User: The target is an XRE family transcriptional regulator from Eubacteriales.

Target sequence: MEKPTTELLNILNHTGTGEMDDFIENYGKTDMNHAIFSEYMAQQNMTASAIVKGCRGLISKSYVYDILGGVKTNPSRDIVLILCIAAGMDRKLVRRVLENYGHRDLYVKDTRDIIIATYINNQIYDLDRLNDELFRYGLATLNGES

Starting minibinder sequence: MTLAERREELQAQLRENIRLLRRRYRRSGGKLDEPVRALRAQQRELGRRLIRVSAEEDAEEESSQ

Folding the sequences together gives this model.
């Protein structure tokens, strides 16, 4: 659908300042943050209610609907991770969603990120269990207070 | 029409919009030409409506307990 990031980087690396406006016009995206969740929901036959339930009360119901509907466009990284896990997203989609909201991907050399990525990779979407694991390691749990 | 039926109809419209968007992207070579931008705008609007109906459905379900 969209060009992969590696293709866009190749084009960008060969773009002079006189061609910059054309690159931005052809490939710039600035307003699709909430569409990624509604697209996923439509494709998976998933309700917003199921995502709210999957959040295990870590994010208020009204705030979840505000993010999914595009009213809130700058949720914290932890909030985005909670939503992705609540929606049962695979690791590749989690990376896309984090990137879409301007957050760094789960990093293989960060202990907290290793634990989170391990749970996603093993399809363990139980946020209570994941937070217990983070707490056992003495790490900050995923919560909606960020 | 019930809220669940409205939600299902919006989901179907959104799936069709995504299909058209994919086809248009192939024709544009991945560029954001005017038809692609229009389909993306429609995707956003359908998504907003889907979430609104979903929130209303959730609220109706709670009030019926």
């Amino acid at each position: 659908m969209e060009k992969p990031t590696t293709e866009l980087l190749n084009i960008l690396n060969h773009t002079g300042t006189g061609e910059m406006d054309d690159f931005i016009e052809n490939y710039g995206k600035t307003d699709m943050n909430h569409a990624i969740f509604s697209e996923y929901m439509a494709q998976q036959n998933m309700t917003a209610s199921a995502i709210v339930k999957g959040c295990r009360g870590l994010i208020s119901k009204s705030y979840v609907y505000d993010i999914l509907g595009g009213v809130k466009t700058n949720p914290s990284r932890d909030i985005v991770l909670i939503l992705c896990i609540a929606a049962g997203m695979d690791r590749k989609l989690v990376r896309r969603v984090l990137e879409n909201y301007g957050h760094r991907d789960l990093y293989v050399k960060d202990t907290r990120d290793i634990i989170i990525a391990t749970y996603i990779n093993n399809q363990i979407y139980d946020l209570d269990r994941l937070n217990d694991e983070l707490f056992r390691y003495g790490l900050a749990t995923l919560n909606g207070e960020s | 029409m019930t809220l669940a039926e409205r939600r299902e109809e919006l989901q179907a419209q959104l799936r069709e919009n995504i299909r058209l968007l994919r086809r248009r992207y192939r024709r544009s070579g991945g560029k954001l030409d005017e038809p692609v931008r229009a389909l993306r705008a429609q995707q956003r609007e359908l998504g907003r409506r889907l979430i609104r109906v979903s929130a209303e459905e959730d609220a109706e379900e709670e009030s019926s307990q």

Advisor: All structures and effects of substitutions described here are computed predictions, not measurements.

User: The first mutant adds Q11R and S54E to the starting binder, our initial template. Binder Gln11 grazes target Met41, Ala42, Asn45 and Met46, while Ser54 grazes target Ala48 and Tyr65. Does the pair make the binder less effective?

Advisor: No, it is predicted to be about equally effective. Arg11, in the first helix, hydrogen-bonds to the backbone of target Met46. Glu54, in the second, rests against target Thr47 and Ala48 and bonds to the latter's backbone. The cost of taking charged groups out of water may offset these bonds. The template stays.

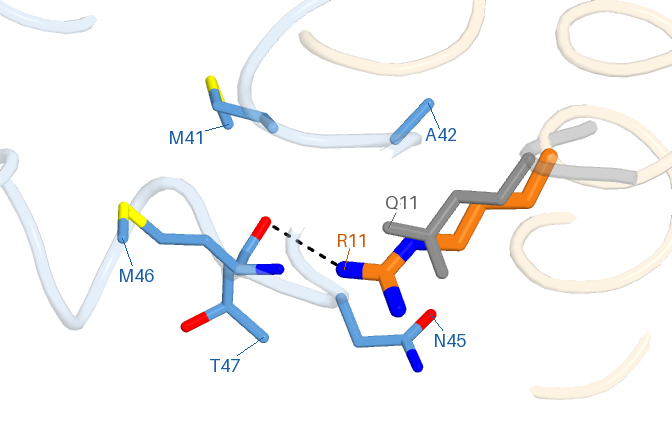
Q11R beside target Met41, Ala42, Asn45, Met46 and Thr47, with the old side chain gray, the new one orange and target residues blue. These views use one predicted model apiece and draw its polar contacts as dashes; the text goes by what most predictions agree on, which may be fewer bonds.

User: Next come L14M, L32F, A55D and D58N. Binder Leu14 touches target Ser38 and Ala42, and loop residue Leu32 lies along target Asn26 to Gly28. Ala55 and Asp58 both meet target Tyr65, with Asp58 also salt-bridging target Lys61. Do these weaken the interaction?

Advisor: Yes, the predicted interaction weakens greatly. The mutant has no reliable placement, so its contacts cannot show which substitution is responsible.

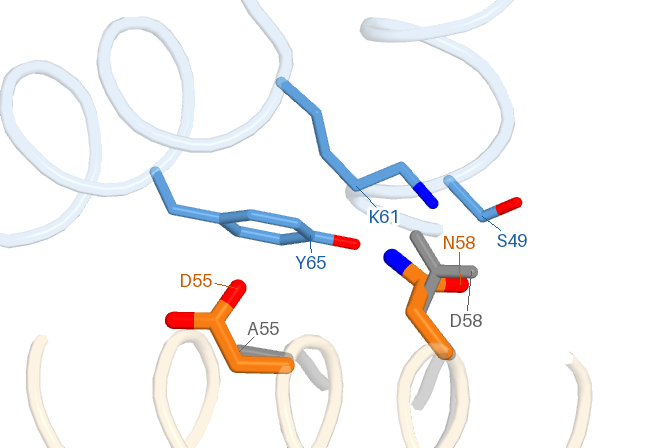
D58N and A55D overlaid on the template's pose, near target Ser49, Lys61 and Tyr65.

User: Consider Q11M, L14M, R15G and I51M. Binder Gln11, Leu14 and Arg15 gather around target Ala42, with Arg15 bonding to its backbone. Ile51 nestles against target Met41, Tyr65, Leu68 and Gly69. Would this set be worth keeping?

Advisor: No, predicted binding declines sharply, and the pose becomes uncertain. Glycine may destabilize the first helix, and methionine may fit Ile51's site poorly, but neither effect is isolated.

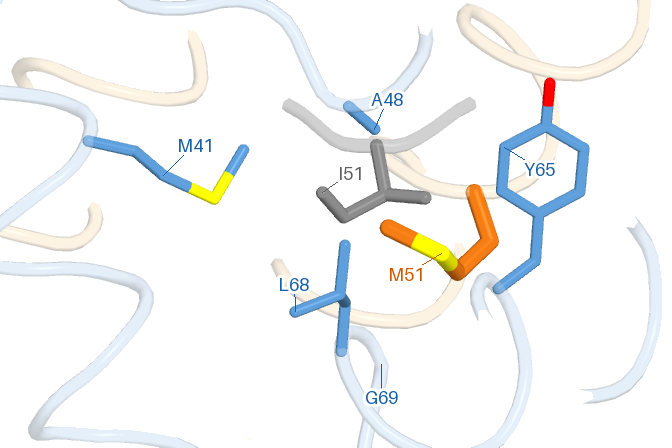
I51M among target Met41, Ala48, Tyr65, Leu68 and Gly69.

User: R15K alone replaces the arginine that touches target Ala42 and bonds to its backbone. Does this mutant bind more tightly or more loosely than the template?

Advisor: Neither; it is expected to bind about as well, so Arg15 stays. Lys15 still touches target Ala42 and hydrogen-bonds to target Asn45, suggesting that another long, positive side chain can serve here.

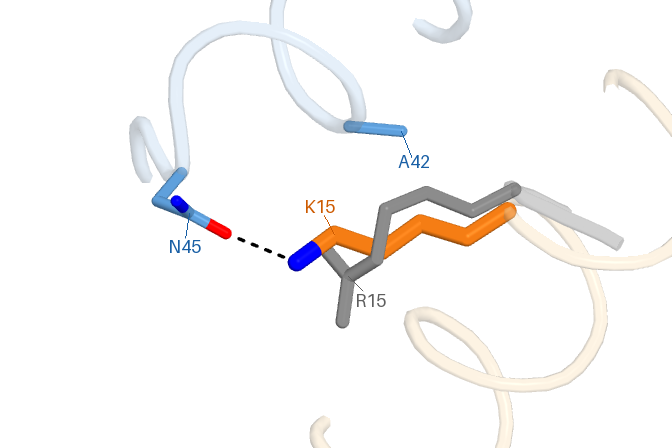
R15K beside target Ala42 and Asn45.

User: Now take R7K, Q11Y, L32E and R48S. Binder Arg7 touches target Thr47, Gln11 skims the patch around target Ala42, Leu32 shares a backbone hydrogen bond with target Asn26, and Arg48 brushes target His34 and Gly69. Gain, loss or no change?

Advisor: A large predicted loss, with no dependable pose to explain it. A charge at position 32 might disrupt the loop's packing, though any of the four could contribute.

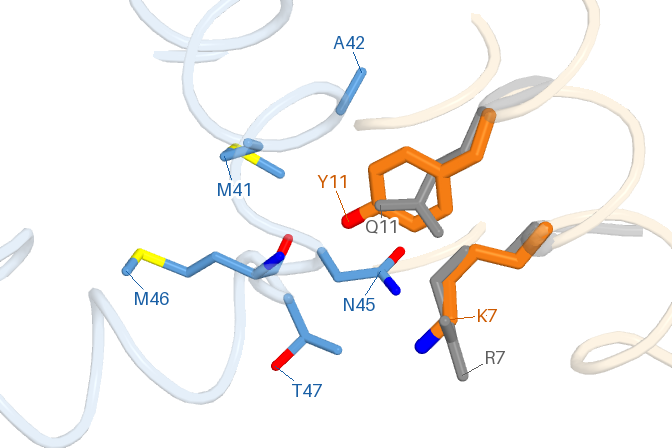
Q11Y and R7K overlaid on the template's pose, near target Met41, Ala42, Asn45, Met46 and Thr47.

User: Q11M and K31R replace the glutamine that skims target Ala42 and the loop lysine lying against target Asn26 and Tyr27. Report the expected outcome relative to the template.

Advisor: Binding is predicted to improve, and this mutant becomes the template. Met11 packs against target Ala42, Arg31 touches target Tyr27, and binder Arg15 gains a hydrogen bond to target Asn45. Nonpolar methionine plausibly suits the alanine's methyl group better than glutamine does, but the credit cannot be divided between the substitutions.

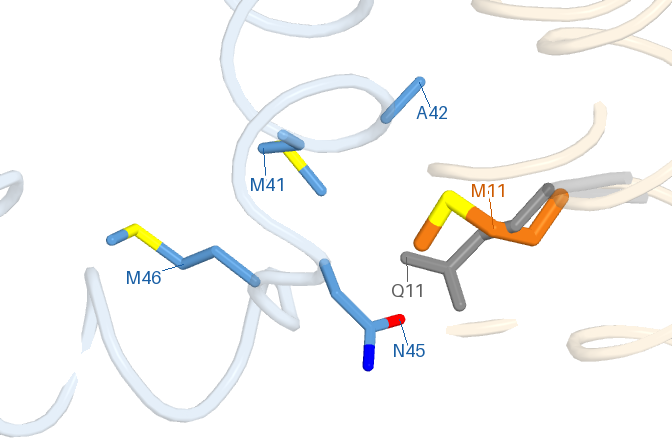
Q11M beside target Met41, Ala42, Asn45 and Met46.

User: Next are M11Y, Y25W, R40L and D58E. Binder Met11 touches target Ala42, and Tyr25 covers target Met1 and Glu2. Arg40 salt-bridges target Glu2 and touches target Met32, while Asp58 engages target Lys61 and Tyr65. Do they make the binder less effective?

Advisor: Yes, far less effective in the prediction, which settles on no clear pose. Crowding by larger rings or removal of the Arg40 salt bridge could be responsible.

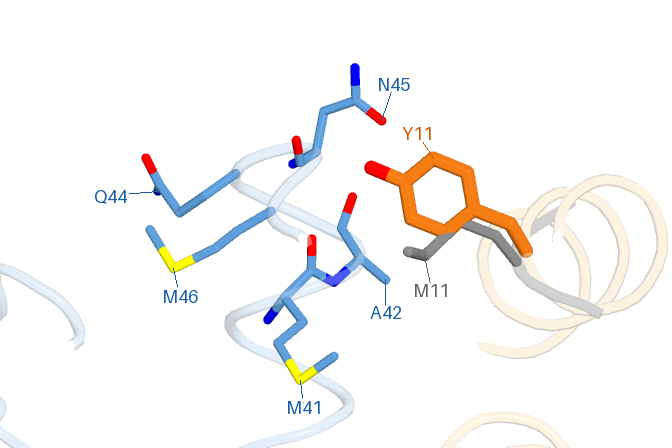
M11Y overlaid on the template's pose, near target Met41, Ala42, Gln44, Asn45 and Met46.

User: A55R replaces a second-helix alanine that rests on target Tyr65. Does it weaken the interaction?

Advisor: No, the modelled interaction tightens, and Arg55 joins the template. It keeps the contact with target Tyr65 while adding a hydrogen bond to target Ser62 and a salt bridge to target Asp66. The gain likely comes from reaching polar partners that alanine cannot.

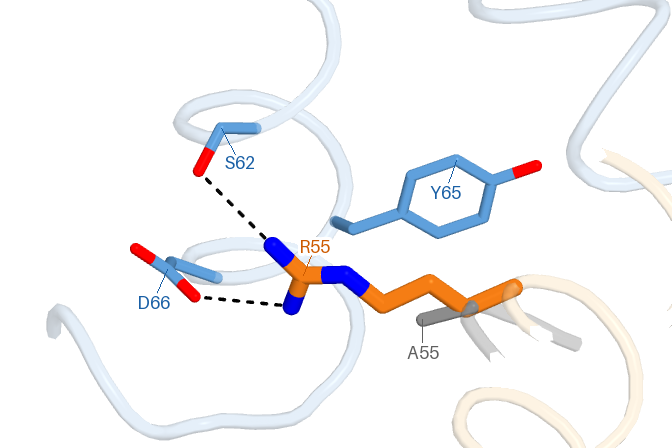
A55R beside target Ser62, Tyr65 and Asp66.

User: E8Q neutralizes a first-helix glutamate that only just reaches target Asn45. Would it be worth keeping?

Advisor: Not especially; predicted binding barely changes, and Glu8 stays. Gln8 hydrogen-bonds to target Asn45, but binder Met11 loses its contact with that residue, so one interaction may simply replace another.

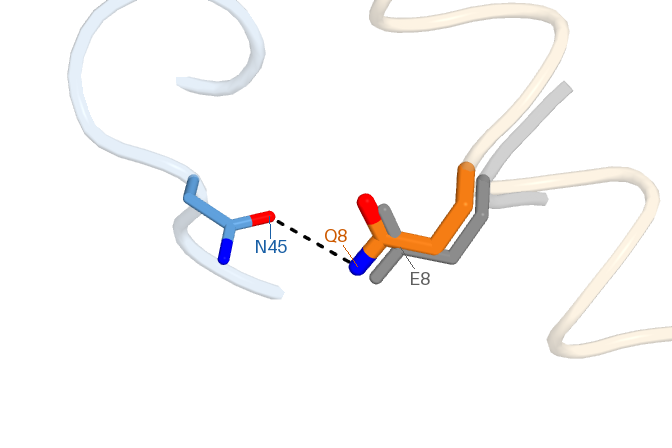
E8Q beside target Asn45.

User: Consider M11L, I18V, G29E and I51S. Binder Met11 now touches target Met41, Ala42 and Asn45, and Ile18 touches target Glu39. The Gly29 backbone bonds to target Lys3, and Ile51 occupies the patch around target Leu68. Is binding tighter or looser?

Advisor: Much looser, by prediction, with no trustworthy pose. Serine at 51 would give up nonpolar packing, and losing Gly29 could strain the loop, but both explanations are conjecture.

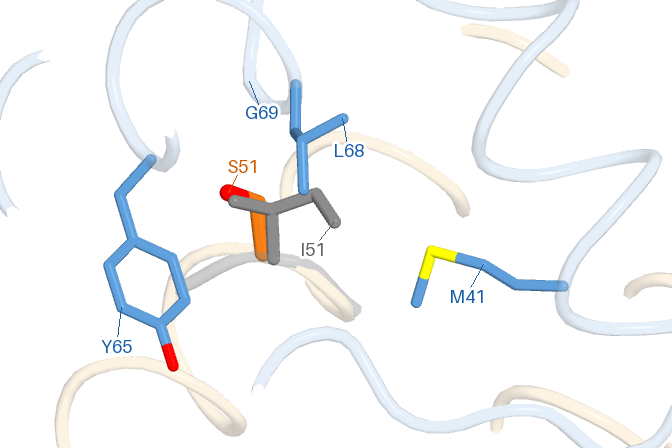
I51S overlaid on the template's pose, near target Met41, Tyr65, Leu68 and Gly69.

User: L21F enlarges a first-helix leucine that touches target Met1. Gain, loss or no change?

Advisor: A predicted loss. Phe21 finds no consistent partner, binder Tyr25 loses target Met1 and Glu2, and binder Met11 loses target Met41. Binder Arg22 does gain a salt bridge to target Glu39, apparently too little to compensate. The rigid ring may disturb how the target's N-terminus lies against the helix.

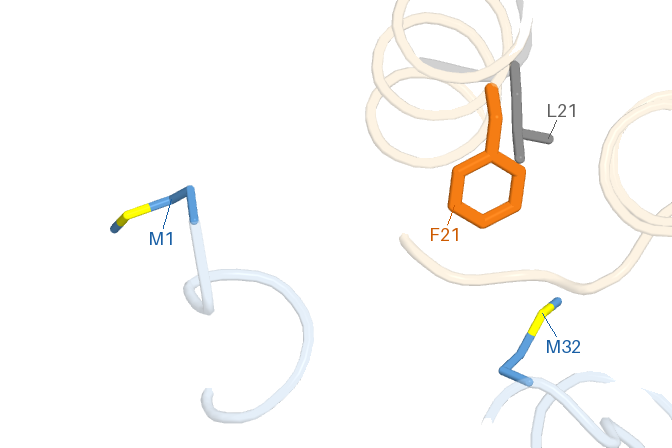
L21F with target Met1 and Met32.

User: R22K and R55A come together. Binder Arg22 brushes target Met1 and Gln43, while Arg55 engages target Ser62, Tyr65 and Asp66. Report the expected outcome.

Advisor: Binding is expected to be impaired relative to the template. Lys22 packs against target Met1, and Ala55 retains only target Tyr65. Losing the hydrogen bond and salt bridge is the likely cause, since A55R helps on its own, although R22K may contribute.

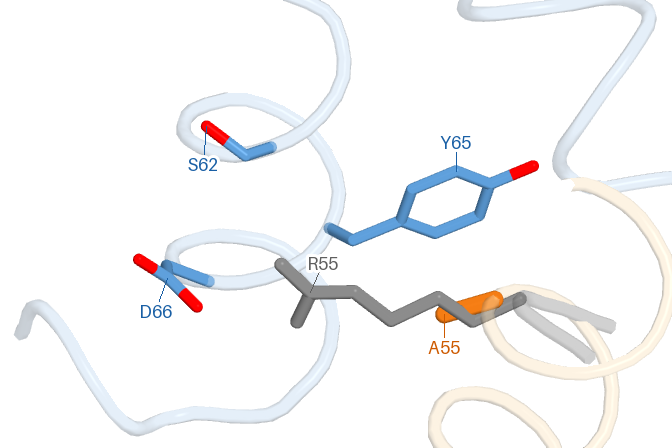
R55A beside target Ser62, Tyr65 and Asp66.

User: Now take R7L and I51A. Binder Arg7 only grazes target Thr47 in this template, while Ile51 contacts target Met41, Tyr65, Leu68 and Gly69. Does the pair make the binder less effective?

Advisor: Yes, predicted binding is far poorer, and no convincing pose emerges. Alanine probably leaves that nonpolar patch underfilled. Ile51's close packing makes its removal the stronger suspect, but R7L cannot be excluded.

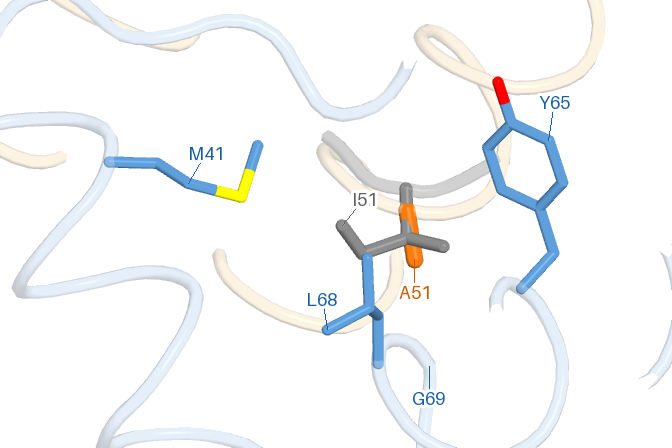
I51A overlaid on the template's pose, near target Met41, Tyr65, Leu68 and Gly69.

User: Y25M removes the first-helix ring that covers target Met1 and Glu2. Does it weaken the interaction?

Advisor: No, the computed interaction is essentially unaffected. Met25 covers the same residues, suggesting that the ring is dispensable. Elsewhere, binder Arg22 gains a salt bridge to target Glu39, and binder Arg37 loses a bond to the backbone of target Glu25. The template keeps Tyr25.

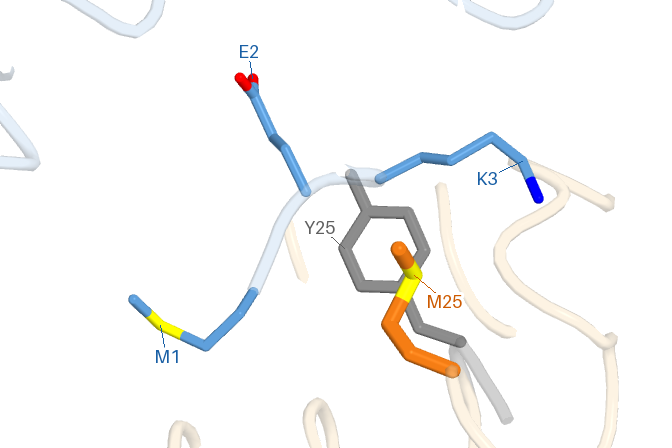
Y25M beside target Met1, Glu2 and Lys3.

User: Next come L14I, I18R, R24E and L32I. Binder Leu14 touches target Ser38 and Ala42, Ile18 touches target Glu39, and Arg24 has no regular target partner. Leu32 lies on target Asn26 and Tyr27, with a backbone bond to the former. Would this set be worth keeping?

Advisor: Yes, predicted binding improves, and all four enter the template. Ile14 adds a contact with target Glu39, while Arg18 salt-bridges that glutamate and touches target Gln43. Glu24 stays off the interface, and Ile32 preserves the loop contacts. Binder Arg48 and Leu50 gain packing against target His34 and Ser38 respectively, although binder Met11 and Arg37 lose some contacts. Pairing a positive charge with target Glu39 is a plausible reason, but no mutant isolates it.

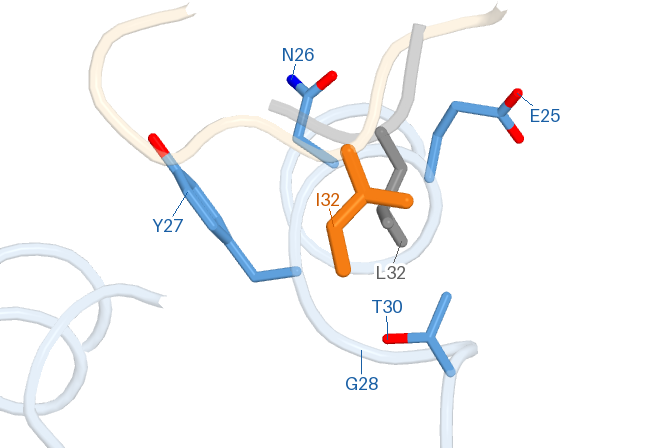
L32I beside target Glu25, Asn26, Tyr27, Gly28 and Thr30.

User: S54V replaces a second-helix serine in faint contact with target Ala48 and Tyr65. Does this mutant bind more tightly or more loosely?

Advisor: Far more loosely, according to the prediction. Val54 packs against target Tyr65, and binder Arg40 gains bonds to target Gly28 and Asp31. However, binder Gly29, Arg31 and Arg55 lose interactions with target Lys3, Tyr27 and Ser62 respectively. The first mutant tolerates glutamate here, so size alone is an unlikely cause. Valine's branching close to the backbone may shift how the binder sits.

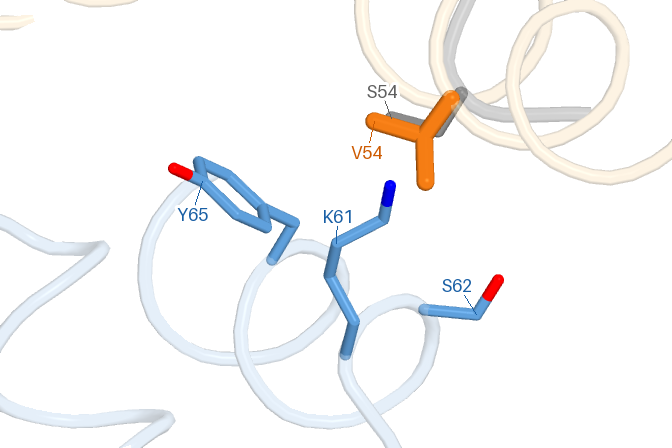
S54V near target Lys61, Ser62 and Tyr65, with the template overlaid on the mutant's pose.

User: D58N neutralizes the aspartate that salt-bridges target Lys61 and hydrogen-bonds to target Tyr65. Gain, loss or no change?

Advisor: No appreciable change is predicted, so Asp58 stays. Asn58 only brushes those residues, while binder Arg40 and Arg44 gain salt bridges to target Asp31. These may compensate, or the original bonds may contribute little.

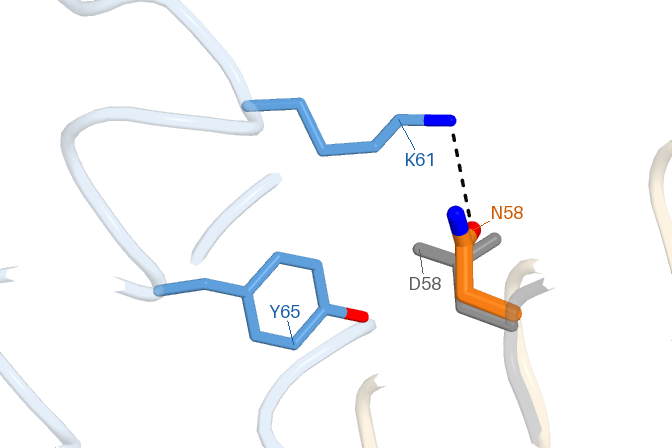
D58N beside target Lys61 and Tyr65.

User: Which design is best overall, and what does this target want from a binder?

Advisor: The best carries Q11M, L14I, I18R, R24E, K31R, L32I and A55R. It is predicted to bind far better than the start, with a confidently modelled interface.

Final sequence: MTLAERREELMAQIRENRRLLRREYRRSGGRIDEPVRALRAQQRELGRRLIRVSREEDAEEESSQ

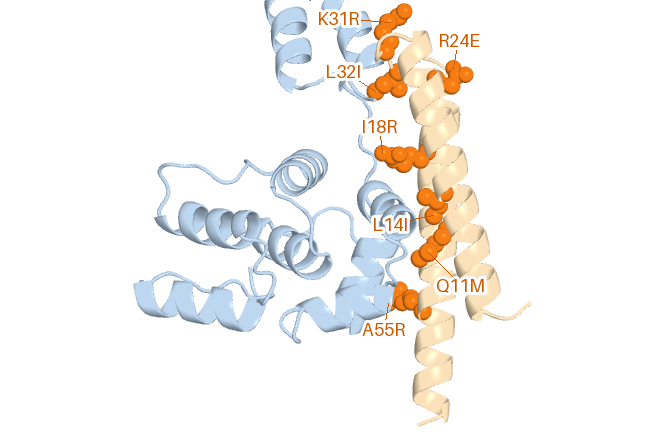
The final complex, with the target pale blue, the binder pale orange and side chains that differ from the start as orange spheres.

The predictions favor nonpolar packing bordered by positive side chains that reach the target's acidic residues. On the second helix, they favor Ile51 against target Met41, Tyr65, Leu68 and Gly69, and Arg55 paired with target Asp66, the only gain traced to a single substitution. Binder Arg37 and Arg40 likewise pair with target Glu25 and Glu2.

On the first helix, they favor Met11 and Ile14 around target Ala42, with Arg18 facing target Glu39, though each arrives alongside other substitutions. The favored loop has backbone bonds from Gly29 to target Lys3 and from Ile32 to target Asn26. There is latitude for lysine at binder position 15, methionine at 25 and asparagine at 58.

The predictions argue against phenylalanine at binder position 21 and especially valine at 54, both of which cost contacts elsewhere. Replacing Ile51 also looks risky, since every mutant that does so fares far worse, although none changes it alone.